User: The target is Protein yippee-like.

Target sequence: MGVIFKQFLDSASCNTNSKVYCCIICNTHLSTTDDIISKAFQGQHGKAYLFNAVVNIFQGPAEERSMTTGLHTVRDIHCTYCQTVVGWRYDKAYEESQKYKEGRYILEHALISCI

Starting nanobody, numbered sequentially along its chain: QVQLVETGGGLVQPGGSLRLSCTASGFKISEYAMRWVRQAPGKGLEWLSGIYEILGIITYADSVKGRFTISRDNAKNTLYLQMNSLQPDDTAVYFCAAQELYDEDTDEEKELKTYWGQGTQVTVSS

Co-folded model of the target and the binder:
């Protein structure tokens, strides 16, 4: 059963550069700057960010994808409120150098906004 | 200057239909993520549907899926919401909204604005 409530994210940082990332379609909160691991990713629609944690999502089926960094097993992640795909989760990375991604999430920059 | 103007609201009997229009000026709706949102009396905002044409995305809230259809006419720069099988619980002010997108060429992450129309009243009553 999916998430019953919209979870609101709050940045506790006194730094005014802390931000909340939201679904571009419905504005549901997805993650914050505090959870960014890397901004140096590319997704299917341009820039993508790797996050340690994402909320208000559900996962699609596992799929194998051939990427420039090798074969991965991933799952699309969907906004729980509007159900649009917002990125993916890495289930498995077959190259040793890429295993740091496992259990972590991509949000695609074109599919999110920042508040 | 950016402007959104909703039209097509009114009084309708239960089971009836209405088509809302949202005409944009100052920008092209095909280049924004467009939304319909409503606010029933005494309630908060409820997102209903969105379209993000560049990526081929059309989605609906569960409460309206199967009854409401979002569409657009890019030549008229107009977003539509076809509402069928209307019930008293659909009584609300309906808003069109345009979500600003990140510029592909900038690596600066900035707060993105949402532009709102004035809203149009839909009343479903006997």

The structures and binding effects here are model predictions, so experiments might show something different.

What happens with Y102P+E109D in the binder's CDR3?

Expert: Y102 lies against target H109, I112 and S113 and hydrogen-bonds to the C114 backbone. E109 hydrogen-bonds to target K19 and Y21 and forms a salt bridge with K39. The mutant ranks better and becomes the parent for further changes.

P102 rests on target H109 and A110. D109 keeps the glutamate's bonds, adds one to target Y49 and fits against Y21, Y49 and C114. The shorter acid may suit this spot, but the pair alone cannot show which change helps.

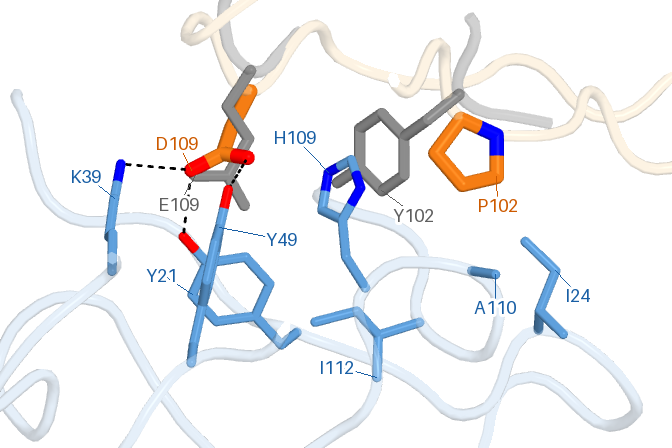
Y102P+E109D near target Y21, K39, Y49, H109 and A110, with old side chains gray, new ones orange and target residues blue. In every panel, a dashed line is a polar contact in that particular model; the description keeps to bonds found in a majority of the models.

User: What about P102A?

Expert: P102 sits against target H109 and A110. With alanine, the binder is far less likely to bind, by the model, so proline stays. A102 only grazes target H109, the binder shifts, and its Y52 loses contact with target L111. Proline's ring probably supplies both contact surface and a useful constraint on the loop.

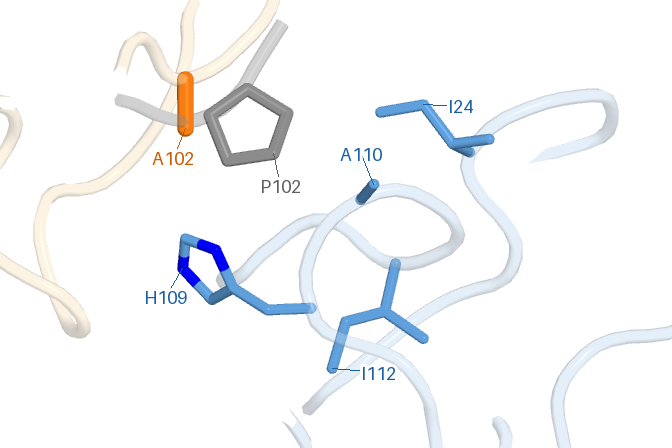
P102A beside target I24, H109, A110 and I112.

User: How does R35I+D109A fare?

Expert: R35, in CDR1, hydrogen-bonds to the backbone of target I24 and I25, while D109 bonds with target K19, Y21, Y49 and K39. This mutant ranks far worse and is dropped. The model cannot place it reliably on the target. Both changes remove polar side chains with specific partners, and either could be responsible.

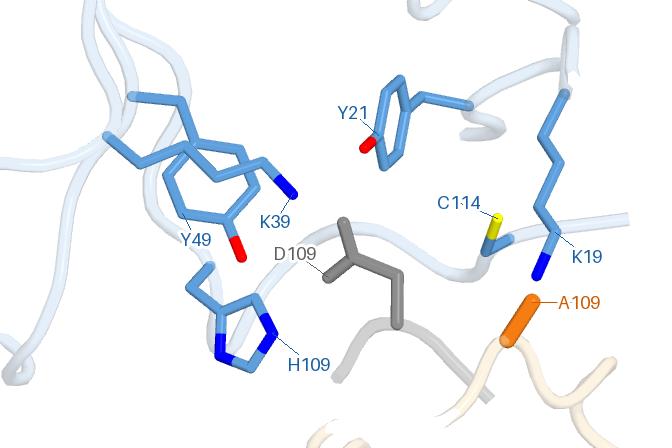
D109A laid onto the parent's pose, near target K19, Y21, K39 and Y49.

User: And L101Y?

Expert: L101, in CDR3, touches target I24. Tyrosine ranks far worse, leaving the parent as it is. No dependable complex is predicted, so I can only suggest that the larger ring and its hydroxyl fit poorly at this hydrophobic contact.

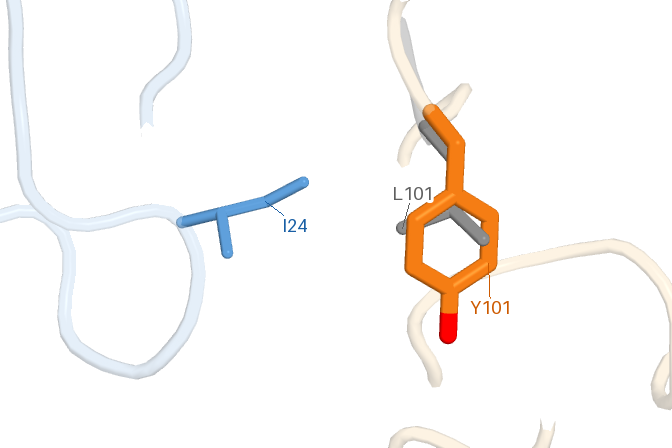
L101Y next to target I24.

User: What does D105Y do?

Expert: D105, also in CDR3, only brushes target K47. By the model, the mutant is much less likely to bind, and it is set aside. It has no reliable placement, and so slight a contact does not explain the loss. The aspartate may matter for loop shape or charge.

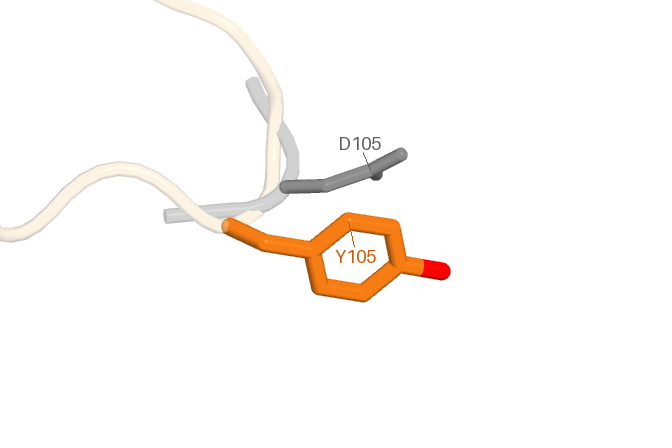
D105Y, with no target residue close enough to be drawn.

User: What comes of E111R?

Expert: E111, in CDR3, has marginal contact with target C114 and I115. The mutant ranks better and is the new parent. R111 lies along target K19 and I115 and hydrogen-bonds to the I115 backbone, while binder D109 gains a hydrogen bond to target H109. Arginine's reach and ability to donate hydrogen bonds probably let it engage more of this surface.

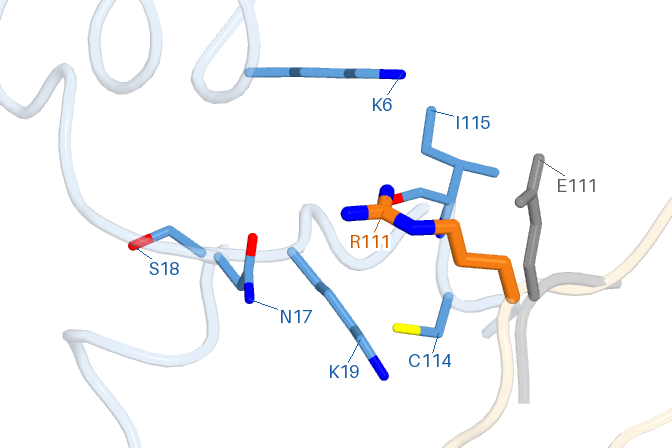
E111R near target S18, K19, C114 and I115.

User: What if P102Y puts the tyrosine back?

Expert: P102 still contacts target H109 and A110. The reversal ranks worse, so the parent keeps proline. Y102 meets target H109 and S113 and bonds to the C114 backbone again. Elsewhere, binder Y52 leaves target L111, binder T106 loses its bond to target K47, and binder D109 no longer rests against target Y21.

This isolates a benefit from proline, probably in positioning its neighbors. Tyrosine's own contacts may compensate in part, as alanine's cannot.

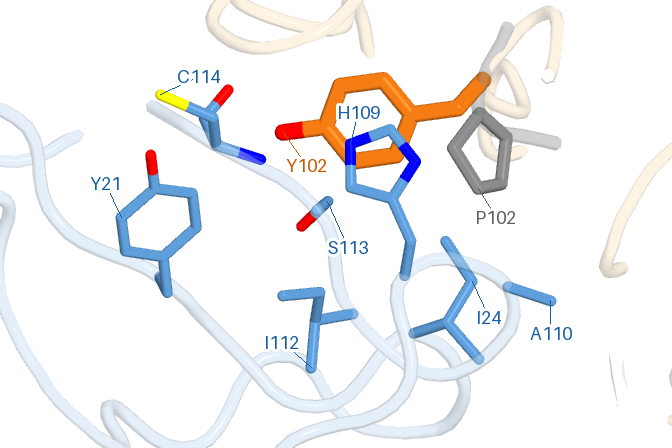
P102Y among target Y21, H109, A110, S113 and C114.

User: How about R35E?

Expert: R35 leans on target I25 and bonds to the backbone there and at I24. Glutamate makes the binder far less likely to bind, by the model, and is not kept. No trustworthy pose emerges. Arginine can donate hydrogen bonds to backbone carbonyls and a charged glutamate cannot, which plausibly accounts for the loss.

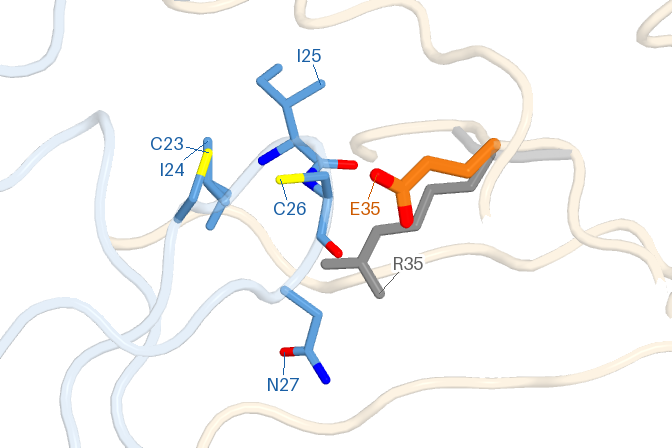
R35E laid onto the parent's pose, beside target I24, I25 and C26.

User: And R35P?

Expert: This replaces the same arginine that holds target I24 and I25. It ranks far worse, with no clear bound arrangement, and R35 stays. Proline may distort the binder's backbone, but the simpler inference is that, like isoleucine and glutamate, it cannot supply arginine's hydrogen bonds.

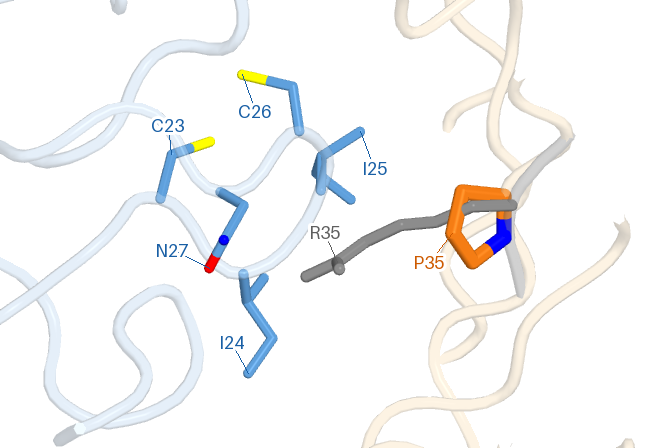
R35P superimposed on the parent's pose, near target I24, I25 and C26.

User: What is the effect of Q99Y+R111K?

Expert: In CDR3, Q99 touches target I24, and R111 contacts target K19 and I115. Together the changes rank far worse, and neither is carried forward. The model finds no convincing complex. Tyrosine might crowd target I24, or lysine might miss the backbone bond to target I115, but their effects cannot be separated.

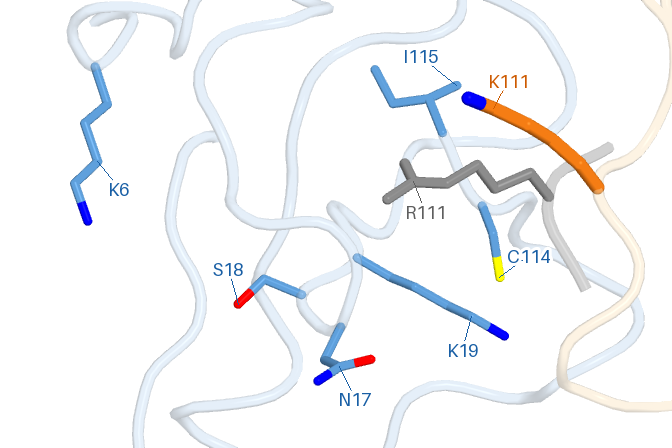
R111K near target S18, K19, C114 and I115.

User: What about D103W+K110F?

Expert: Both CDR3 residues make only glancing contact, D103 with target K47 and H109, and K110 with target K19 and C114. The model rates this mutant much less likely to bind, so the parent stands. Its placement is uncertain, and the old contacts explain little. Swapping either charged residue for a bulky aromatic one could upset the loop's shape.

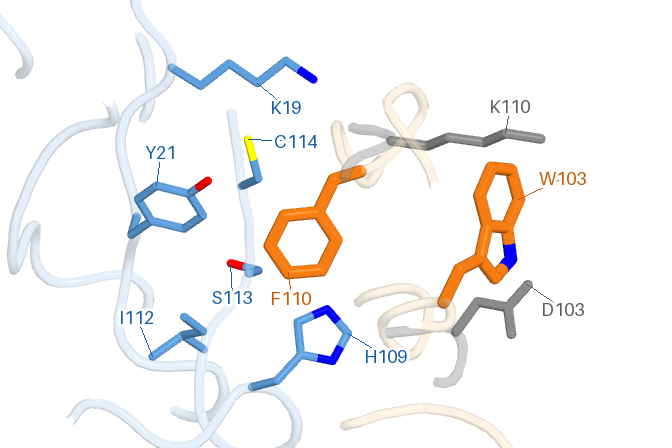
D103W+K110F near target K19, Y21, H109 and C114.

User: How does Y52L compare with the parent?

Expert: Y52, in CDR2, lies against target I24, I25 and L111 and hydrogen-bonds to the A110 backbone. The mutant ranks about the same, and the parent is retained. L52 keeps only the contact with target I25. The lost contacts would suggest a penalty, so perhaps hydrophobic cover of I25 is most of what this position provides.

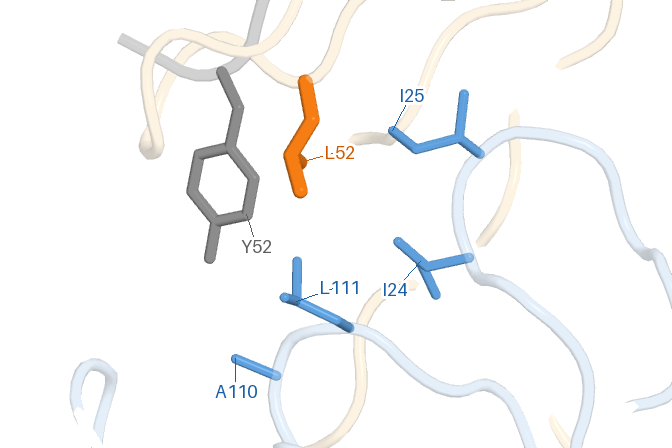
Y52L beside target I24, I25, A110 and L111.

User: What happens with D107Y?

Expert: D107, in CDR3, forms a salt bridge with target K47. Tyrosine here ranks far worse and is discarded. The prediction is too uncertain to show new contacts, but a neutral ring cannot replace the charge pairing, which is a likely cause.

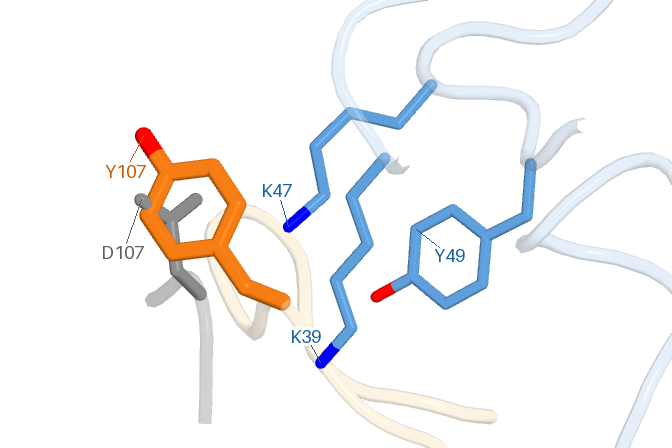
D107Y laid onto the parent's pose, near target K39, K47 and Y49.

User: And E104D?

Expert: E104, in CDR3, skims target H45, K47, H109 and A110. By the model, the mutant is about as likely to bind as the parent, which keeps E104. D104 settles against target K47 and hydrogen-bonds to its backbone and to target H109. These extra contacts bring no clear gain, perhaps because they replace bonds to water.

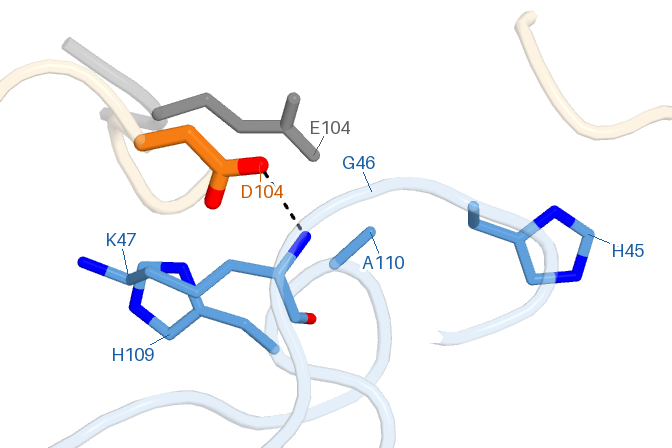
E104D among target H45, K47, H109 and A110.

User: What does A33V do?

Expert: A33, in CDR1, scarcely reaches target I24. Valine makes the binder more likely to bind, by the model, and this mutant becomes the parent. V33 contacts both target I24 and I25, although binder L101 loses its contact with I24. The two added methyl groups probably fill space against this hydrophobic pair.

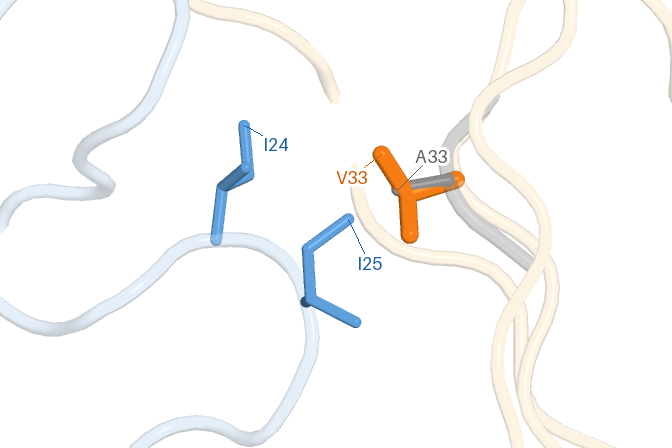
A33V next to target I24 and I25.

User: How does L55V+R111Q fare?

Expert: L55, in CDR2, touches target H45 and L111. Binder R111 lies against target I115 and K19, close to the lysine's like charge. The mutant ranks worse and is not adopted.

V55 retains only target H45, and Q111 only target I115. Binder D109 loses its bond to target H109, though binder I57 gains contact with target I25. Lost reach may outweigh any relief of charge repulsion, but neither change can be blamed alone.

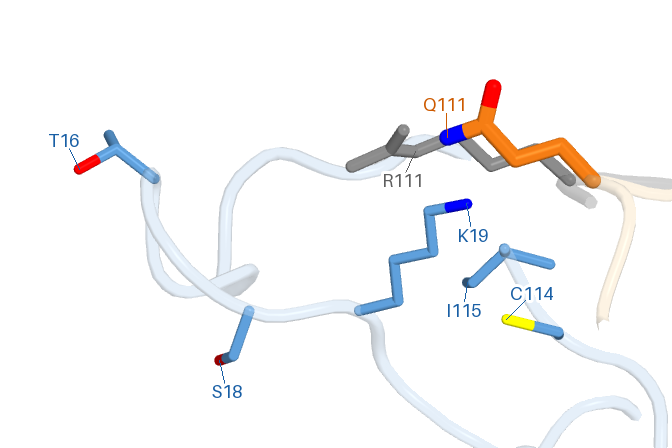
R111Q near target S18, K19, C114 and I115.

User: Which design is best overall?

Expert: The one carrying A33V+Y102P+E109D+E111R, which ranks far better than the start and has a confidently predicted interface.

Its sequence: QVQLVETGGGLVQPGGSLRLSCTASGFKISEYVMRWVRQAPGKGLEWLSGIYEILGIITYADSVKGRFTISRDNAKNTLYLQMNSLQPDDTAVYFCAAQELPDEDTDEDKRLKTYWGQGTQVTVSS

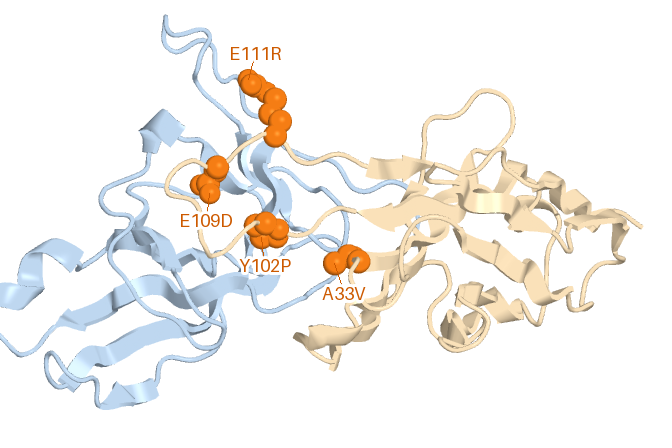
The final complex, with the target pale blue, the binder pale orange and side chains that differ from the start as orange spheres.

User: What does this target want from a binder?

Expert: At target I24 and I25, the predictions favor backbone hydrogen bonds surrounded by hydrophobic contact. On the binder, that means arginine at 35, valine over alanine at 33, and either tyrosine or leucine at 52. Framework W47 also covers target I25, C26, Y81 and C82, though no mutant tests it.

In CDR3, they favor proline at 102, an acid at 107 facing target K47, and arginine at 111 reaching target I115. Binder D109 links target Y21, K39, Y49 and H109, although its advantage over glutamate is never isolated. Binder L112, also untested, pairs backbone to backbone with target C114.

The predictions disfavor replacing binder R35 or P102, and putting tyrosine at 101, 105 or 107. Aromatics at 99, 103 and 110, and shorter side chains at 55 and 111, also warrant caution, though that evidence comes from paired changes. Even a CDR3 residue with little target contact may not be free to change.